# A nanobody against ribosome-binding factor A, change by change

A single phenylalanine, set among the nonpolar side chains of a C-terminal helix, is the only aromatic residue in this site on ribosome-binding factor A from Chloroflexota. The site also takes in a β-strand and an acidic helix near the N-terminus.

Target sequence: MSKRTEKVADLIQEVLAEQIDRKLKHPDIANLMVSITRVDVTPDFGHAKIYVSILGDSLISAKAIDALIHSAPYLHRQLIQEIHLRRIPKLEFIEDRSMEEAEQLSTLFKSIESSINSKKEL

Starting nanobody: QVQLQESGGGLVQAGGSLRLSCAASGNTRRIAAMGWYRQAPGKERELVASITSDGSTNYADSVKGRFTISRDNAKNTVYLQMNSLKPEDTAVYYCAAWVRVRRDYGDPIIVQIMYWGQGTQVTVSS

Predicted structure:
Amino acid sequence: MSKRTEKVADLIQEVLAEQIDRKLKHPDIANLMVSITRVDVTPDFGHAKIYVSILGDSLISAKAIDALIHSAPYLHRQLIQEIHLRRIPKLEFIEDRSMEEAEQLSTLFKSIESSINSKKEL
Amino acid sequence: QVQLQESGGGLVQAGGSLRLSCAASGNTRRIAAMGWYRQAPGKERELVASITSDGSTNYADSVKGRFTISRDNAKNTVYLQMNSLKPEDTAVYYCAAWVRVRRDYGDPIIVQIMYWGQGTQVTVSS
Repeated sequence: MSKRTEKVADLIQEVLAEQIDRKLKHPDIANLMVSITRVDVTPDFGHAKIYVSILGDSLISAKAIDALIHSAPYLHRQLIQEIHLRRIPKLEFIEDRSMEEAEQLSTLFKSIESSINSKKEL
Repeated sequence: QVQLQESGGGLVQAGGSLRLSCAASGNTRRIAAMGWYRQAPGKERELVASITSDGSTNYADSVKGRFTISRDNAKNTVYLQMNSLKPEDTAVYYCAAWVRVRRDYGDPIIVQIMYWGQGTQVTVSS
């Protein structure tokens, strides 16, 4: 991935994360821990693959991925409004299961969630 | 907006040791955790070790007792001390950071972002 596509991928990742966290109130996503694990942008900026991992069992994560897929047109419109580029990639949400099935990753996500709710850490 | 740079990989004989370093730069104040993944040829990327900002550590079963993850709070750097290396540890090792999107104040965070380093090769010869 070129340096320019990397910078655009980082920007998309940050804007999407903010929009999902603040604006998307879908019941199948609300109050779940979502990790955007990778963004791949095509060199022509036509398409972006958004890899996500979700804390929960397979039913919970499948529903959350479906909700993100159905929300893609809305999220794309938010990207257009937030990012001033000539072309904003169409979004494809892909579940990243390879990172969620390890016991160590589940423990890590639970620790991150716990630290968010703890006054001792920050 | 976080950049990760790995160092310390290389070729080592079985039973040897290596120490990997990963320095984080950019907007590092929201890093919730850092860790190491590895990917052997033809295999999926797997989490090897992680450490949270409060110091909690976790390890894959295959490396427990041999690998130690640590962090230098002042330098935004994590280390992976790899002892008693086996040929099965041969892989590209990637540093990863998990970044909180929201860090306040009554609202739960539902989204975080992972950043990746470019990877460093570790080869363990028999």

Binding has not been measured, and every structure and outcome here is a computed prediction. Residues are numbered sequentially along each chain, without an antibody numbering scheme.

In the starting model, the binder's CDR3 loop pairs backbone to backbone with target Val34 and Ile36. Its side chains reach both the acidic helix, around target Glu14 and Asp21, and the C-terminal helix, around target Phe109. Each candidate is built from and compared with the parent sequence, meaning the best design so far.

## I110R

I110R, in CDR3, scores above the parent sequence. The isoleucine contributes a backbone hydrogen bond to target Val34. Arginine keeps it, adds a salt bridge to target Asp21 and a hydrogen bond to the backbone of target Ile20, and rests against target Asn31. A long, positive side chain seems well suited to this end of the acidic helix. The change is carried forward.

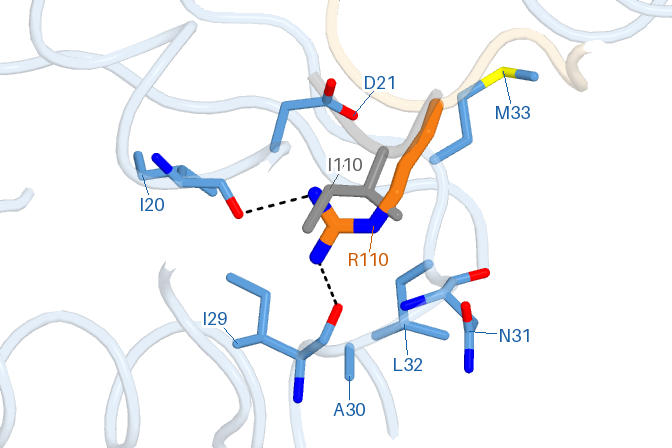
I110R near target Ile20, Asp21 and Asn31, with the old side chain in gray, the new one in orange and target residues in blue. In every panel, a dashed line is a polar contact in that particular model; only those that persist from model to model count as bonds in the text.

## W98R+R110I

The CDR3 pair W98R+R110I ranks far lower. In the parent sequence, binder Trp98 lies against target Leu105 and Phe109, while binder Arg110 pairs with target Asp21. The model cannot place the candidate reliably, so its contacts are unknown. Reverting position 110 undoes the earlier predicted gain, and a charge at 98 plausibly fits the nonpolar helix face poorly, but the two effects are not separated here.

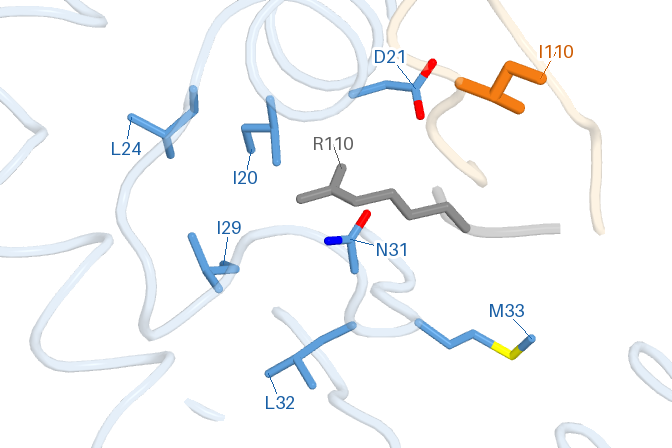
R110I, superimposed on the parent's pose, near target Ile20, Asp21 and Asn31.

## I113L

I113L is predicted to be deleterious. Binder Ile113, in CDR3, sits against target Gln13, Glu14 and Ala17. Leucine keeps these neighbours and also reaches target Ile36, while binder Trp98 loses contact with target Phe109. Moving the side-chain branch one carbon outward may alter how the loop settles between the helices.

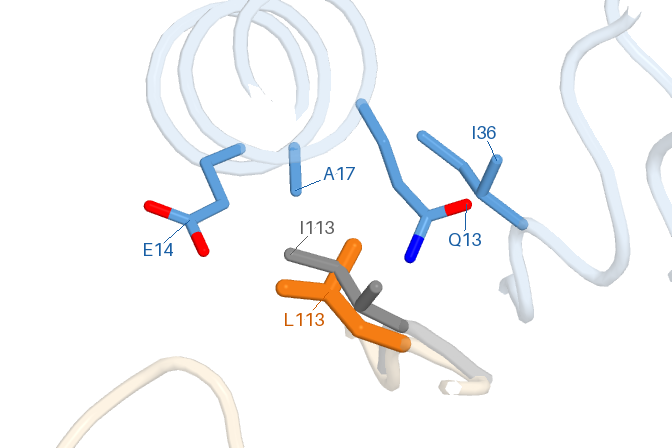
I113L among target Gln13, Glu14, Ala17 and Ile36.

## T52W

With T52W in CDR2, the candidate scores below the parent sequence. Threonine only grazes target Leu108 and Ile112, whereas tryptophan leans on target Thr107 and Leu108. Binder Arg110 also gains hydrogen bonds to the backbone of target Ala30 and Leu32. These added contacts do not explain the predicted loss.

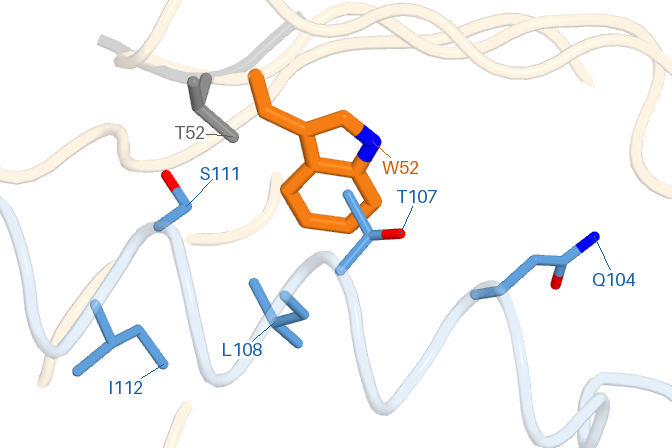
T52W beside target Thr107, Leu108 and Ile112.

## I113R

By the model, I113R makes the nanobody less likely to bind. Arginine retains the contacts with target Gln13, Glu14 and Ala17 and forms a salt bridge with that glutamate, while binder Arg102 gains one with target Glu18. As with leucine, however, binder Trp98 parts from target Phe109. Matching the helix's charge apparently does not make up for losing isoleucine's shape.

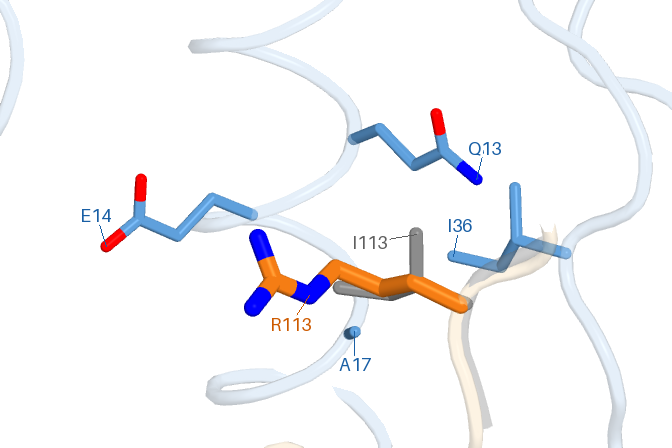
I113R with target Gln13, Glu14, Ala17 and Ile36.

## I109L

I109L, in CDR3, brings a predicted gain. Isoleucine makes only glancing contact with target Met33, Ile112 and Glu113. Leucine settles against target Ile116, farther along the C-terminal helix, and binder Arg110 gains a hydrogen bond to the backbone of target Ala30. A better nonpolar fit is a reasonable explanation. The parent sequence now carries I109L+I110R.

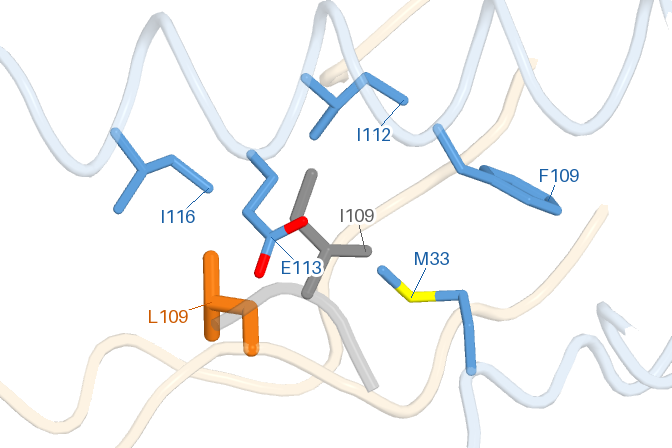
I109L near target Met33, Ile112, Glu113 and Ile116.

## M114H

M114H scores far below the parent sequence. Binder Met114, in CDR3, hydrogen-bonds through its backbone to target Gln13 and Ile36, and lies against target Thr37 and Met99. With histidine, the model finds no dependable arrangement of the complex. A rigid, polar ring may be unable to fit where flexible methionine does, which could disturb the strand pairing.

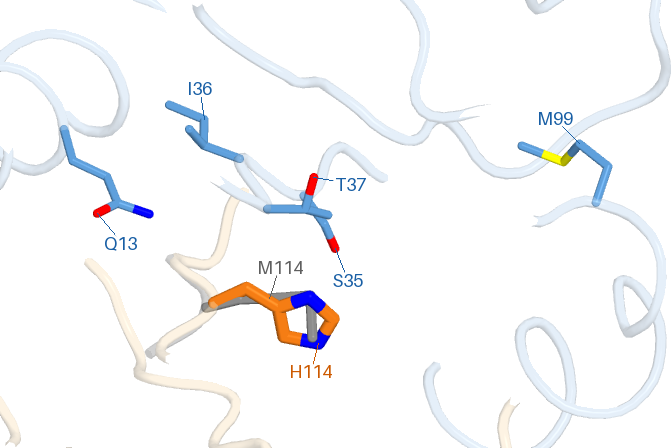
M114H near target Gln13, Ile36, Thr37 and Met99.

## A33F+I113L

Combining CDR1 and CDR3 changes as A33F+I113L gives a large predicted loss. Phenylalanine meets target Leu108 and Ile112, as alanine does, and leucine again adds target Ile36. Binder Thr52, Asp54 and Trp98 lose their respective contacts with target Ser111, Ser115 and Leu108. The bulky ring may push the helix away, but I113L is already unfavorable in an earlier parent sequence, so the loss cannot be assigned to A33F alone.

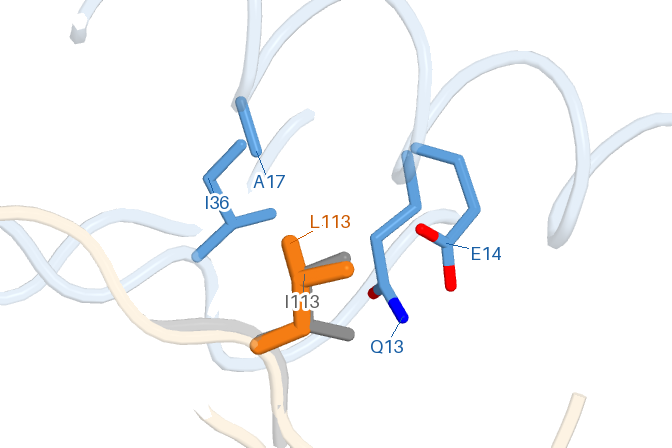
The I113L change of A33F+I113L, with target Gln13, Glu14, Ala17 and Ile36.

## V111L

V111L ranks lower than the parent sequence. This CDR3 valine touches target Ala17 and Asp21, and leucine extends the contact to target Ile20, Val34 and Ile36. Next door, binder Arg110 loses its hydrogen bonds to the backbone of target Ile20 and Ile29. The space between helix and strand may accept the larger side chain only by shifting the loop.

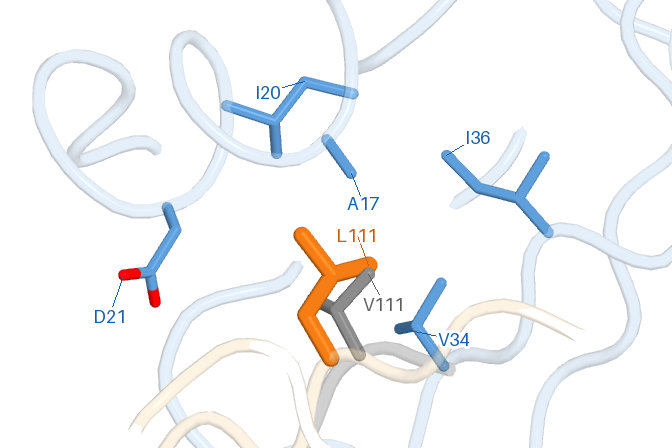
V111L among target Ala17, Ile20, Asp21, Val34 and Ile36.

## T52F+M114T

The candidate T52F+M114T is less likely to bind, according to the model. Binder Thr52 touches target Ser111 and Ile112, while phenylalanine spreads across target Leu105, Leu108, Phe109 and Ile112. Nearby contacts rearrange, with binder Ala32, Ser50 and Asp54 losing partners on that helix and binder Ala33 and Leu47 gaining some.

Threonine at binder position 114 keeps the pairing with target Ile36 and the contact with target Thr37, and adds a hydrogen bond to target Ser35. It gives up methionine's interactions with target Gln13 and Met99. Either change could account for the outcome.

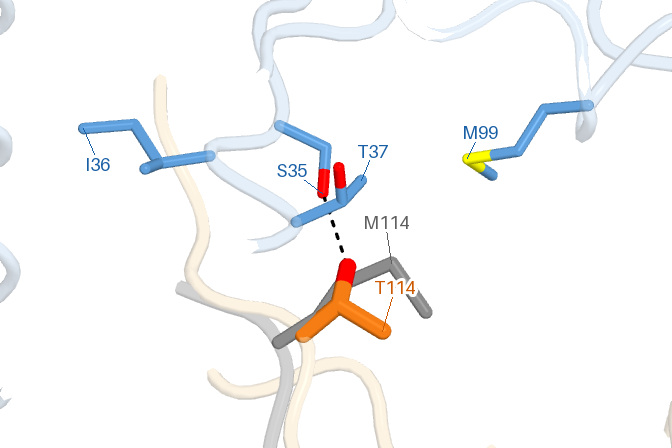
M114T beside target Ser35, Ile36, Thr37 and Met99.

## W98Q

W98Q is predicted to be strongly deleterious. Tryptophan covers target Leu108 and Phe109, whereas glutamine finds no consistent partner. Binder Ala32, Ser50 and Asp54 also lose contacts along the same helix. This suggests that the large ring helps seat the helix against the nanobody in a way a smaller, polar amide cannot.

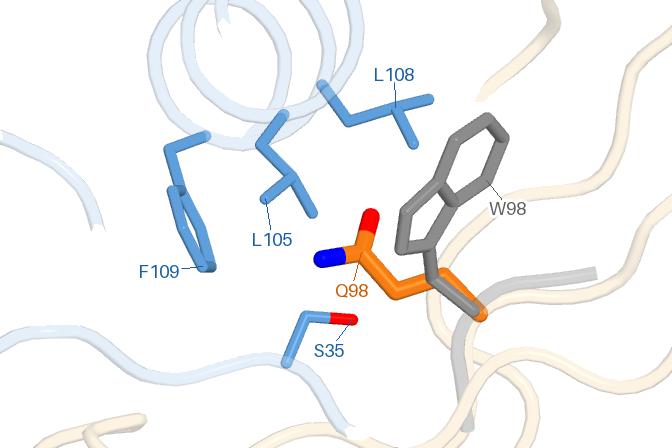
W98Q with target Ser35, Leu105, Leu108 and Phe109.

## W98F

The model ranks W98F lower than the parent sequence. Phenylalanine keeps the contact with target Leu108 but trades target Phe109 for Ile112, and binder Ser50 separates from target Leu108. The predicted loss is milder than with glutamine, so an aromatic ring seems to do part of the job, with tryptophan's broader surface doing it better.

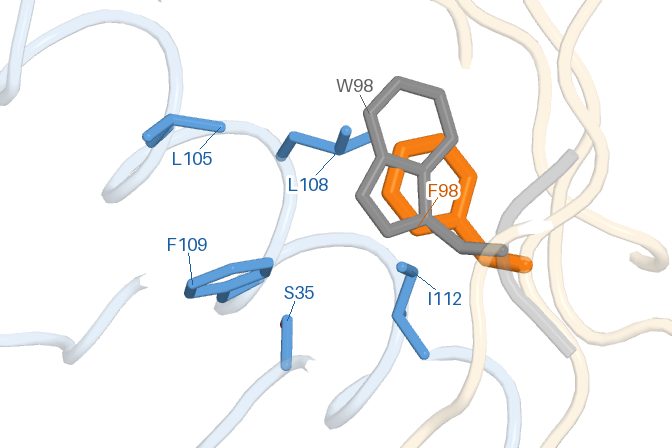
W98F with target Leu105, Leu108, Phe109 and Ile112.

## S50P+R110D

S50P+R110D, spanning CDR2 and CDR3, scores far below the parent sequence. Before the changes, binder Ser50 touches target Leu108, and binder Arg110 donates hydrogen bonds to the backbone of target Ile20, Ile29 and Ala30. Afterwards, the modelled complex is too uncertain to interpret. Aspartate cannot donate those bonds and may be repelled by target Asp21, while proline could distort the binder's own strand. Neither change is tested alone.

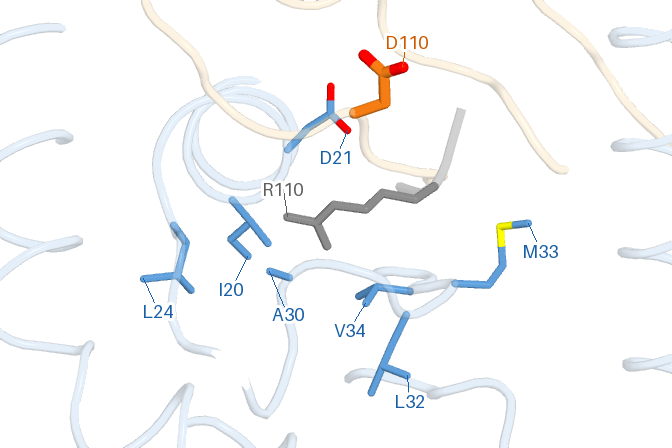
R110D, superimposed on the parent's pose, near target Ile20, Asp21, Ala30 and Val34.

## R110K+Q112L

Together, the CDR3 changes R110K+Q112L are predicted to be beneficial. Lysine keeps only the backbone pairing with target Val34, giving up arginine's interactions with target Ile20, Ile29, Ala30 and Asn31. Leucine preserves glutamine's backbone bonds to target Val34 and Ile36 and its contacts with target Ser35 and Phe109, then adds target Met33 and Ile112.

A nonpolar bridge between the target's strand and C-terminal helix may outweigh what is lost, including contacts made by binder Tyr37, Thr52 and Asp54. No candidate isolates either change, so the credit belongs to the pair. Both join the parent sequence.

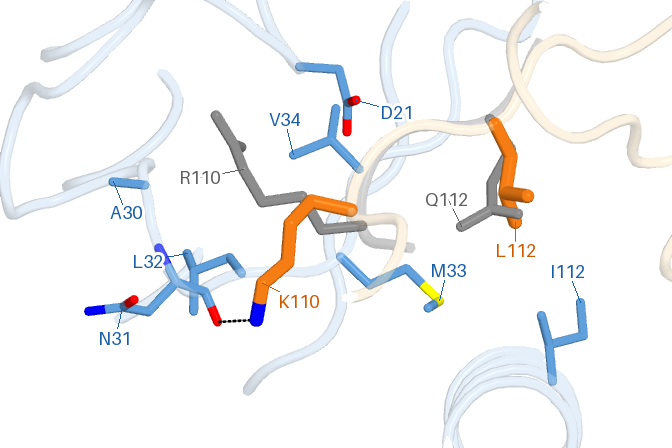
R110K+Q112L near target Asp21, Asn31, Met33, Val34 and Ile112.

## I113T

I113T is predicted to be roughly neutral. Threonine exchanges isoleucine's close fit against target Gln13, Glu14 and Ala17 for a hydrogen bond to that glutamine. Elsewhere, binder Asn58 reaches target Thr107 and binder Leu109 reaches target Ile29. Threonine and isoleucine both branch at the β-carbon, unlike leucine and arginine, so shape may matter more here than polarity. The parent sequence keeps isoleucine.

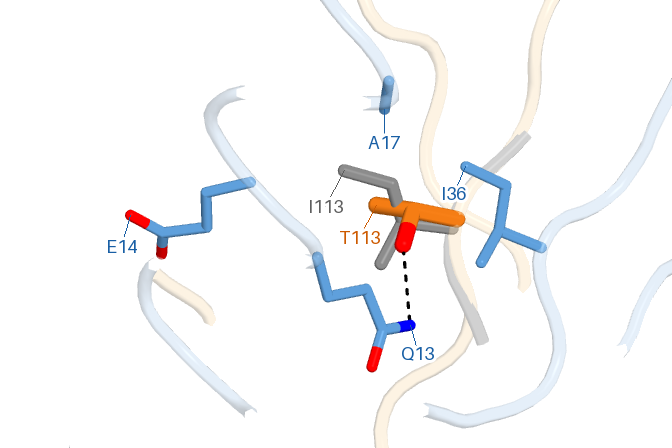
I113T among target Gln13, Glu14, Ala17 and Ile36.

## The resulting design

The best design overall carries I109L+I110K+Q112L relative to the starting nanobody. It ranks far higher than the start, and the model is moderately confident in its interface.

Final sequence: QVQLQESGGGLVQAGGSLRLSCAASGNTRRIAAMGWYRQAPGKERELVASITSDGSTNYADSVKGRFTISRDNAKNTVYLQMNSLKPEDTAVYYCAAWVRVRRDYGDPLKVLIMYWGQGTQVTVSS

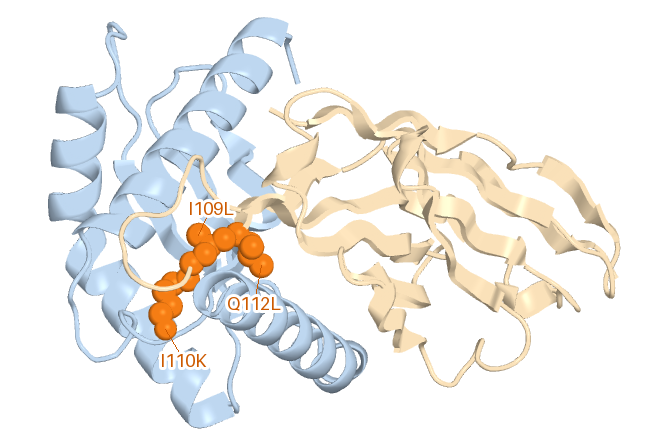
The whole final complex, with the target in pale blue, the binder in pale orange and the side chains changed by I109L+I110K+Q112L as orange spheres.

## What this target wants from a binder

The predictions favor a CDR3 that pairs its backbone with target Val34 and Ile36 through binder positions 110, 112 and 114, while presenting nonpolar side chains to the flanking helices. Of the residues tried, tryptophan is preferred at binder position 98, against target Leu108, and methionine at binder position 114, against target Thr37. Facing the acidic helix, the model favors β-branched residues in the binder: valine at 111, and isoleucine or threonine at 113.

Binder position 110 appears to suit a long, positive side chain, with arginine supported on its own and lysine only alongside leucine at 112. Leucine is also favored at binder position 109, although its partner shifts from target Ile116 to target Asp21 in the final model, leaving the reason uncertain.

The predictions argue against a smaller or polar residue at binder position 98, histidine at 114, leucine at 111, leucine or arginine at 113, and tryptophan at 52. Phenylalanine at 33 or 52, proline at 50, aspartate at 110 and threonine at 114 are suspect, but appear only in paired changes. Several candidates touch more of the target and still rank lower, so an added contact looks most promising when it leaves the strand pairing and the fit around binder Trp98 intact.